Engineer: The target is a Sel1 repeat family protein from a Gammaproteobacteria bacterium: MSAVAAPEQQVTVDLAGLQRNAQAGDRMAQYNLGVLCETGRHGVPMDKAEAVRWYRKSAEQGYENAQYNLGVLYLRGEGVEENREAALHWLGLAADQLNPAAISALEKLGVQKPDPDGE

The starting design is a 66-residue minibinder: DDEDFIRELRILQIRRQPEKIKSAKKRYESVAESGGSDSEEELEEISYELYHLELSYQLKLEALNQ

Co-folded model of the target and the binder:
């Protein structure tokens, strides 16, 4: 049972453009190339290790969606050796950017965030 | 079950995407209404952001439905 709506607008996958922009350091292109690698669609073979590499590049630039996805991959050891400490690190950075999914994930994992108003 | 937990985490992220798209569309409309000579580049930047937000949403929905 799907909990999400279909996208309002279908877009064309410009794989060559994504690859070019990701190589040039564009964090959104890096993230989406990572999604393609993780799911193995639109002519891209599924390769979760490659997805991790792209997500990490994007996450290191502060892109919260990539930080969240990378954290989740570390929880299961998908494309990377399972590592709870790494997972909490990346989820924590996404939560610091007020990603509600990351905040919820940390709560479910039993991790207390620093109080943002206590600075 | 770990698989159920991971699936729920992925669904939580996907459910955020429509609001991010809506916010970007509102920014586009605001810049387009102001109409200055510098707005063309800003409109292109927002369009690029919208392309990526829509793309990731589409890809994740495809993965959930397949």
């Amino acid at each position: 049972m799907s909990a999400v709506a279909a996208p309002e607008q279908q877009v064309t996958v410009d794989l060559a453009g994504l690859q070019r922009n990701a190589q040039a350091g564009d964090r959104m292109a890096q993230y989406n190339l990572g999604v393609l690698c993780e799911t193995g669609r639109h002519g891209v073979p599924m390769d979760k290790a490659e997805a991790v590499r792209w997500y990490r590049k994007s996450a290191e630039q502060g892109y919260e969606n990539a930080q969240y996805n990378l954290g989740v991959l570390y929880l299961r050891g998908e494309g990377v050796e399972e590592n709870r400490e790494a997972a909490l690190h990346w989820l924590g950075l996404a939560a610091d950017q007020l990603n509600p999914a990351a905040i919820s994930a940390l709560e479910k994992l039993g991790v207390q965030k620093p109080d943002p108003d206590g600075e | 079950d770990d698989e159920d937990f991971i699936r729920e985490l992925r669904i939580l992220q996907i459910r955020r995407q429509p609001e991010k798209i809506k916010s970007a569309k509102k920014r586009y409309e605001s810049v387009a209404e102001s109409g200055g000579s510098d707005s063309e580049e800003e409109l292109e930047e927002i369009s690029y952001e919208l392309y990526h937000l829509e793309l990731s949403y589409q890809l994740k929905l495809e993965a959930l439905n397949q």

Where does it sit?

Analyst: The binder's first helix lies along the target's E64 to R76 and N99 to L109. Its second helix covers the target's N-terminal stretch and D26 to H42. Every structure and outcome here is computed, with nothing measured in an assay.

Engineer: What does K25Q/H52M do to the binder?

Analyst: It is predicted to bind more tightly and becomes the baseline. In the second helix, M52 gives up histidine's side-chain hydrogen bond to target N32, but keeps touching M28 and A29 and also reaches L18. A flexible, nonpolar side chain plausibly suits that patch. Q25 loses a salt bridge to target E8, though the two effects can't be separated.

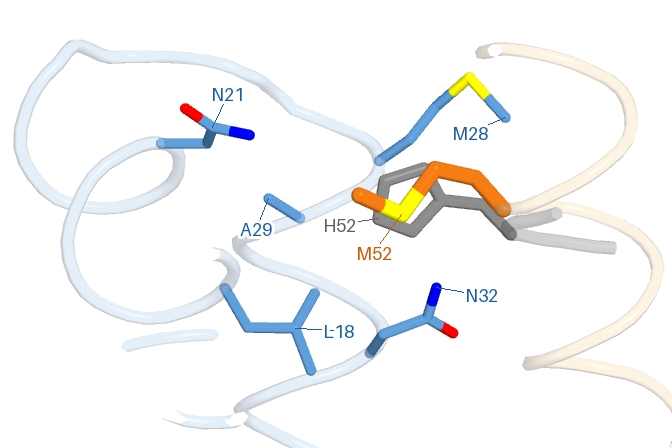
H52M near target L18, M28, A29 and N32, with the old side chain gray, the new one orange and target residues blue. These views use one predicted model apiece and draw its polar contacts as dashes; the text counts only contacts that most of the models share.

Engineer: And L9M/E54N?

Analyst: That comes out behind in the prediction. Leucine in the first helix rests against target A101, S104 and A105, while methionine keeps only A105 and picks up Y68. Position 54 hardly meets the target either way, so I suspect the altered fit at 9.

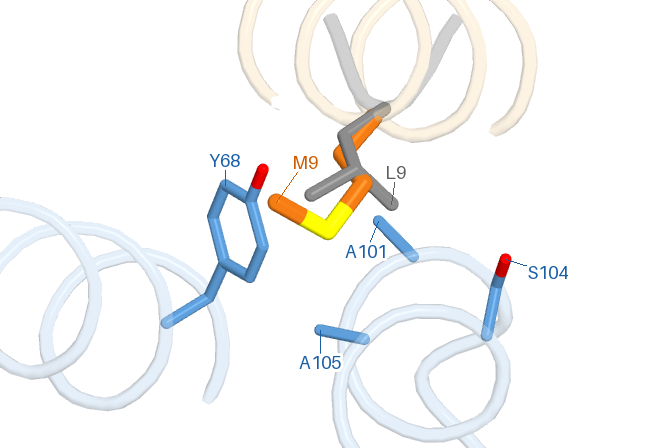
L9M beside target Y68, A101, S104 and A105.

Engineer: What about L12K/R16F, both in the first helix?

Analyst: Weaker binding is predicted. R16 forms a salt bridge with target E64 and hydrogen bonds to the backbone of Q97 and L98. Phenylalanine can do neither and touches only P100. K12 still meets target A101, but brings a charge to a nonpolar contact.

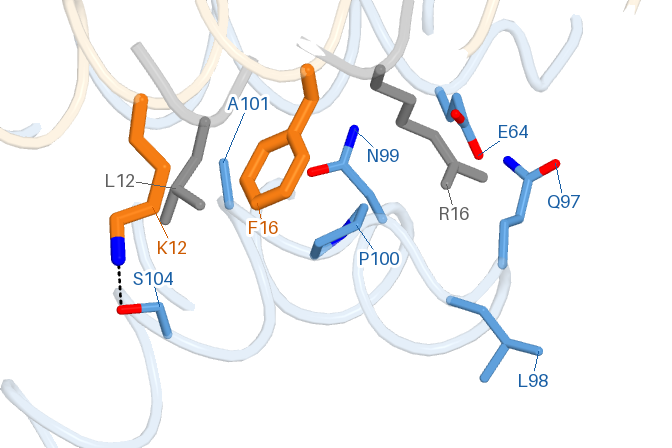
R16F and L12K near target E64, Q97, L98, P100 and A101.

Engineer: How does L9A/R16I/E49D/E54P fare?

Analyst: It falls far behind in the prediction, with no reliable placement from which to read new contacts. Alanine shrinks the side chain facing target A101, isoleucine cannot pair with target E64, and proline may disrupt the second helix. Any of these could contribute.

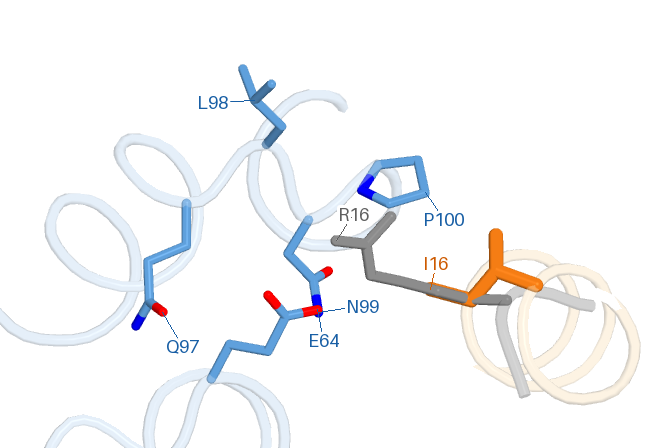
R16I with target E64 and Q97 to P100.

Engineer: Next is Q13N/Y51K.

Analyst: Predicted binding is about the same, so the baseline stays. The shorter N13 still touches target Y68 but loses hydrogen bonds to N65 and N99. K51 gives up tyrosine's contact with target V11 and its bonds to the T12 and D14 backbone. The contacts don't explain why this costs so little.

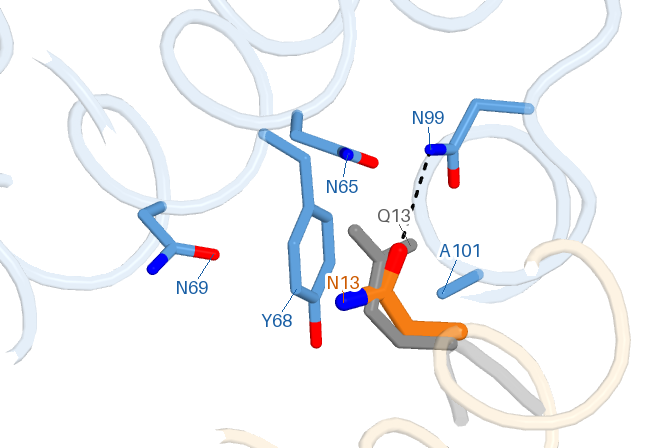
Q13N among target N65, Y68 and N99.

Engineer: What happens with Q13H/Q17M/Q58G/L61E?

Analyst: The design is predicted to bind much more weakly. H13 hydrogen bonds to target Y31 instead of N65 and N99, and M17 makes little contact. G58 loses a bond to the target's V11 backbone, E61 abandons A5 to P7, and binder Y51 lets go too. The second helix seems to lose its hold on the target's N-terminal stretch, perhaps partly because glycine destabilizes helices.

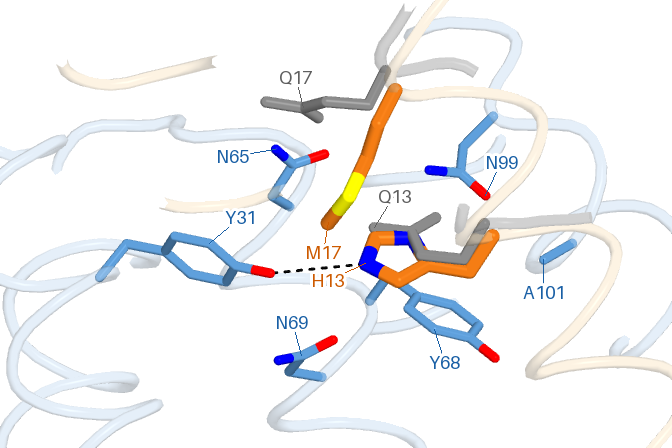
Q13H and Q17M near target Y31, N65, Y68 and N99.

Engineer: And R16D/L53F/E54I/A63S?

Analyst: The prediction puts it behind. D16 finds a hydrogen bond to the target's A101 backbone, but loses the salt bridge and puts a negative charge near E64. That may outweigh the contacts I54 and S63 make with target V11 and T39. F53 remains peripheral.

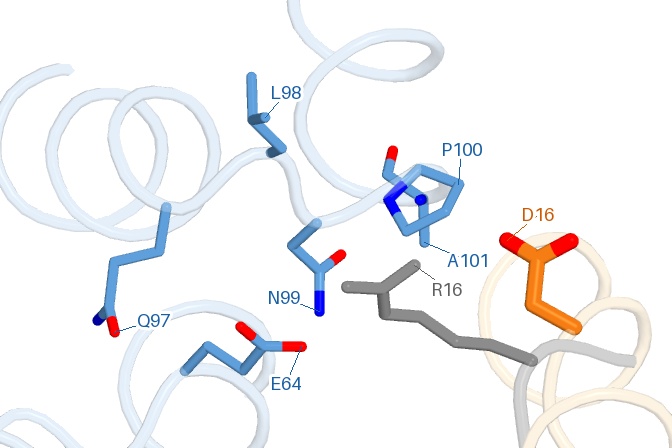
R16D near target E64, P100 and A101.

Engineer: What comes of E8K/E54R/Q58K/K60L?

Analyst: It comes out ahead in the prediction, and all four mutations carry forward. R54 lies against target E8, where a positive charge should be more welcome than glutamate. K58 preserves the bond to the target's V11 backbone and adds packing against V11 and V13. Binder K8 has no lasting contact and L60 only grazes target Y31. No single mutation can take the credit.

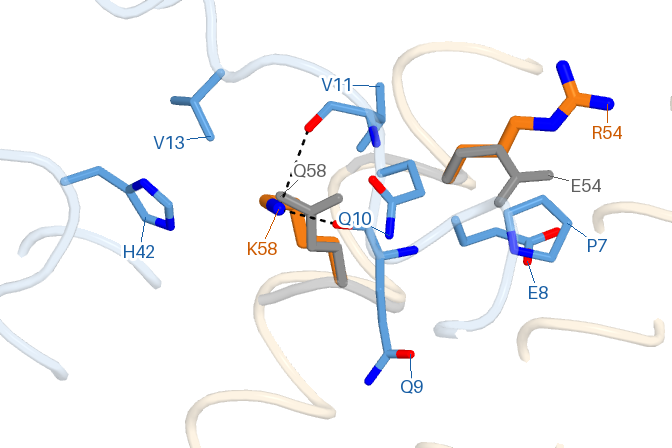
Q58K and E54R beside target E8, V11 and V13.

Engineer: How about R15E/M52Y?

Analyst: This pair is predicted to bind more weakly. Y52 retains methionine's contacts and adds a hydrogen bond to target N21, while position 15 stays off the interface. The contacts offer no clear reason, though the rigid ring or the charge reversal might carry a cost.

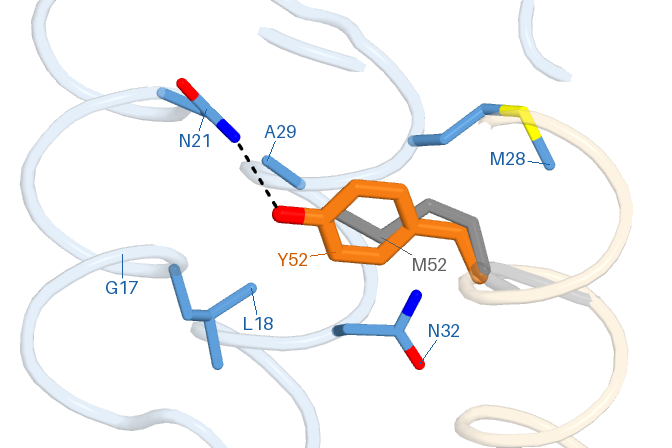
M52Y among target L18, N21, M28, A29 and N32.

Engineer: Does I21M/E62D change anything?

Analyst: The prediction is essentially level, and the baseline stands. M21 loses isoleucine's contact with target E8. D62, near the end of the second helix, still meets target R41 and hydrogen bonds to H42, so a shorter acid seems adequate there.

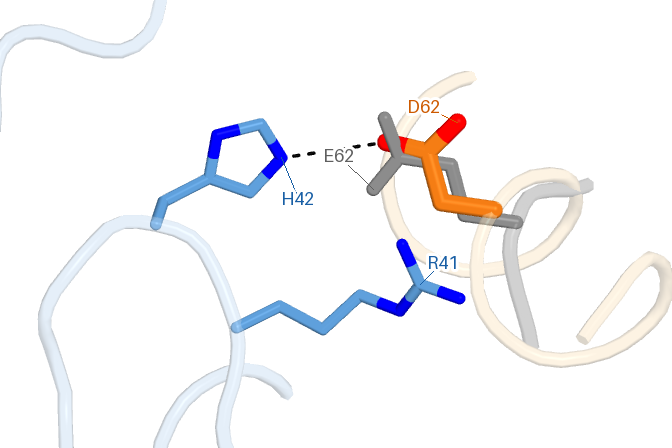
E62D beside target R41 and H42.

Engineer: What does L9N/Y51P give?

Analyst: Much weaker predicted binding. N9 hydrogen bonds to target S104 but loses leucine's packing against S104 and A105. P51 drops tyrosine's contacts, yet so does lysine in the level Q13N/Y51K trial. That points toward proline distorting the helix, the polar residue at 9, or both.

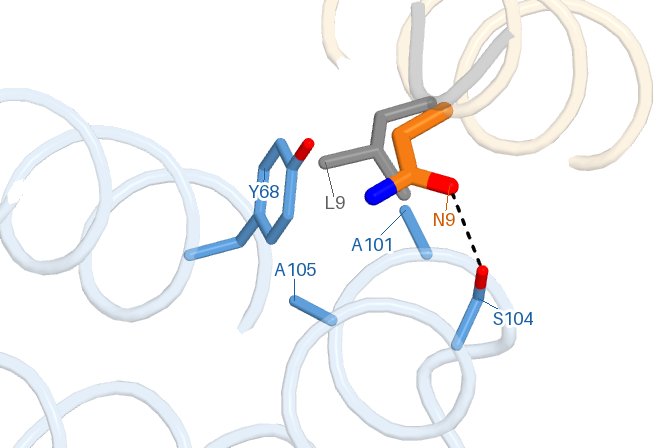
L9N facing target A101, S104 and A105.

Engineer: And L9F/L12K/M52L/E62K?

Analyst: It ends up far behind in the prediction, and the modelled complex is too uncertain to interpret. Phenylalanine may crowd leucine's spot by target A101 and A105, K12 again charges a nonpolar contact, and K62 could repel target R41. The part played by L52, which replaces the methionine against target L18, is unknown.

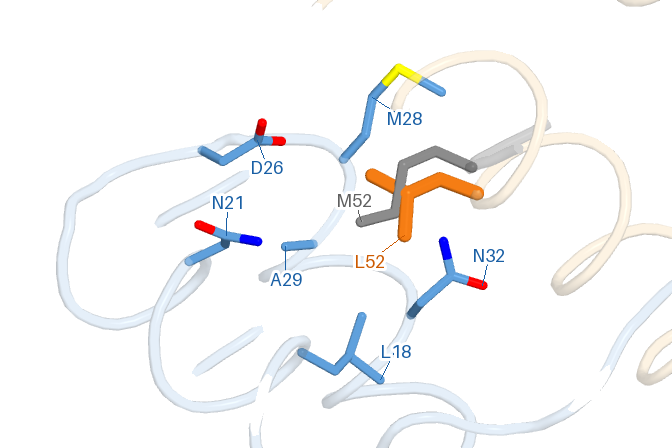
M52L near target L18, M28, A29 and N32.

Engineer: Where does E3D/I6V/E49F/L60I land?

Analyst: Behind the baseline in the prediction. D3 keeps the salt bridge to target R76, V6 touches R76 and V72, F49 stays against M28, and I60 makes little contact. Elsewhere, binder Q17 and K20 lose hydrogen bonds to target N65, and S56 loses its bond to N32. A subtle shift of the binder may be responsible.

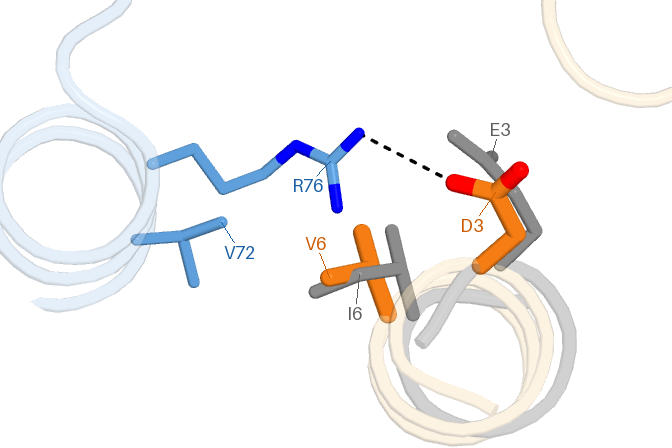
I6V and E3D beside target V72 and R76.

Engineer: What about P18K/A63I?

Analyst: Tighter binding is predicted, making this the baseline. Near the binder's C-terminus, alanine scarcely reaches target T39, whereas the larger isoleucine rests against it. Position 18 has no lasting target contact before or after, but replacing proline may steady the first helix. Either could help.

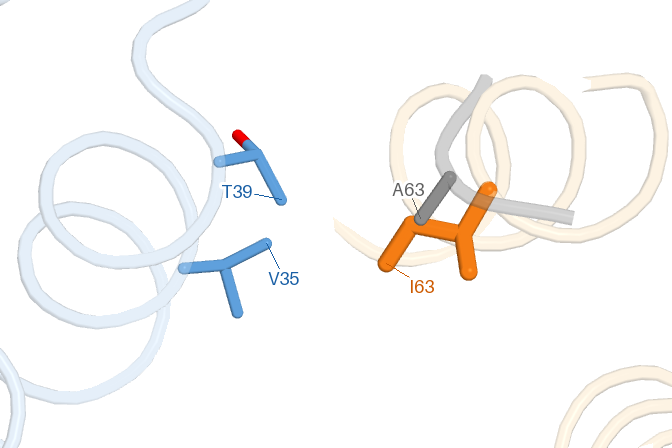
A63I next to target V35 and T39.

Engineer: And R54Y/K58Q?

Analyst: Predicted binding barely moves, so neither is kept. Y54 lies against target Q9 instead of E8, and Q58 bonds to the backbone of V11 instead of Q9. This stretch seems to accept alternative contacts without needing either positive charge.

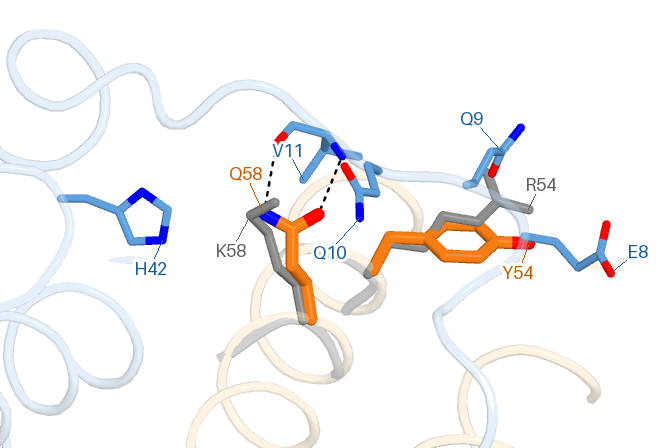
K58Q and R54Y along target E8, Q9 and V11.

Engineer: How does S56V/L60K do?

Analyst: It is predicted to bind more weakly. Valine touches target Y31 and N32 but lacks serine's hydroxyl for bonding to N32. K60 gains a hydrogen bond to Y31, while binder L55 loses target L18 and binder E62 loses packing against R41 and H42. A small polar residue may fit 56 better.

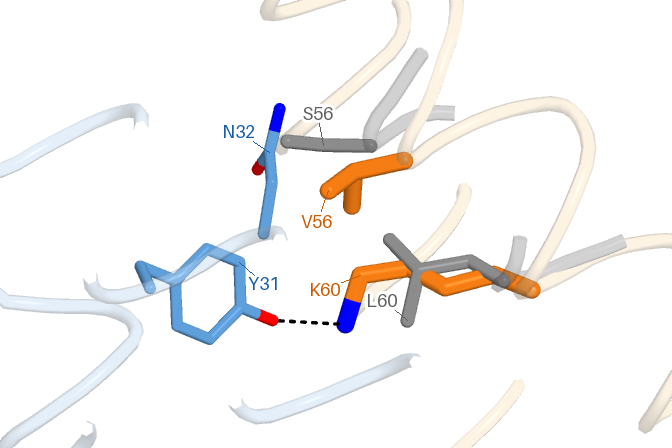
S56V and L60K beside target Y31 and N32.

Engineer: What follows from R16M/E62D?

Analyst: A large drop in predicted binding. M16 touches target N99 and P100 but forfeits the E64 salt bridge and the backbone bonds to Q97 and L98. D62 keeps its bond to target H42 and is tolerated in the I21M/E62D trial, so losing arginine is the likelier cause.

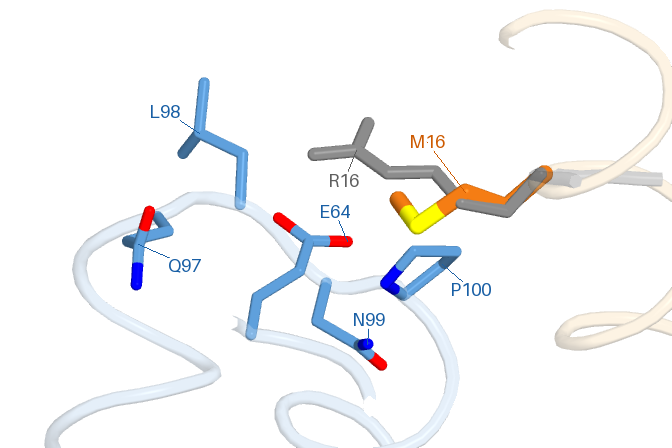
R16M near target E64 and Q97 to P100.

Engineer: And R16K/M52L?

Analyst: It ties with the baseline in the prediction and isn't kept. K16 touches only target P100, L52 keeps M28, A29 and N32 but loses L18, and binder Y48 releases D26 and M28. Since lysine also loses arginine's bonds, positive charge near target E64 may matter more than the exact bonding.

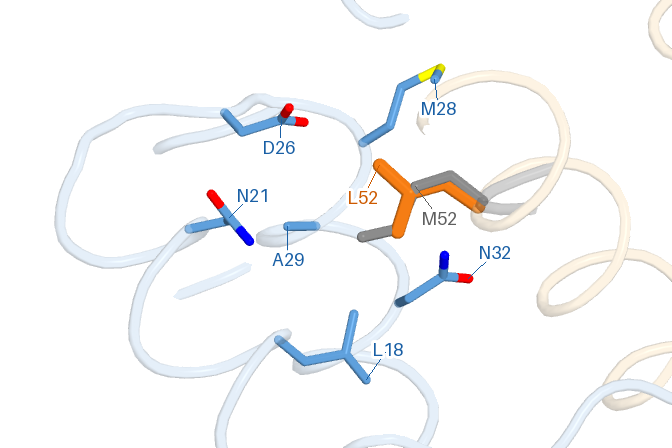
M52L among target L18, D26, M28, A29 and N32.

Engineer: Which design is best overall?

Analyst: The one combining K25Q/H52M, E8K/E54R/Q58K/K60L and P18K/A63I. It comes out far ahead of the start in the prediction, with a confidently modelled interface: DDEDFIRKLRILQIRRQKEKIKSAQKRYESVAESGGSDSEEELEEISYELYMLRLSYKLLLEILNQ

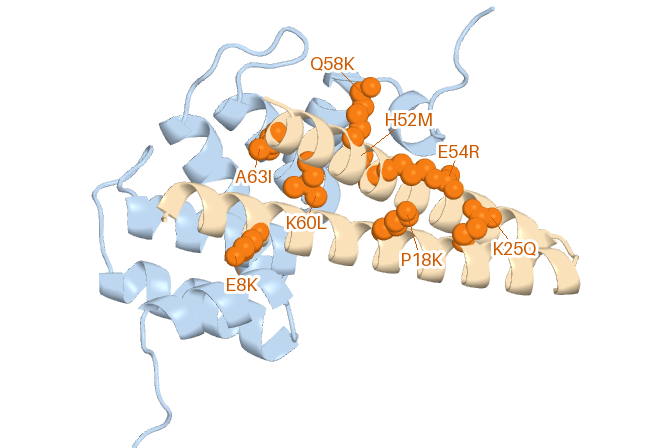
The final complex, with the target pale blue, the binder pale orange and side chains that differ from the start as orange spheres.

Engineer: So what does this target want from a binder?

Analyst: On the first helix, the predictions favor leucine at 9 and 12 against the target's A101 region, and a positive residue at 16 near target E64. On the second, they favor methionine or leucine at 52 against target M28 and A29, serine at 56 for N32, an acid at 62 by R41 and H42, and isoleucine at 63 against T39. Binder L55 and L59 add nonpolar packing but are untested, while 54 and 58 allow some choice.

The predictions argue against removing the positive charge at 16, replacing L9, putting lysine at 12 or 62, and placing proline or glycine within the second helix. Because the mutations come in groups, each of these preferences is an inference.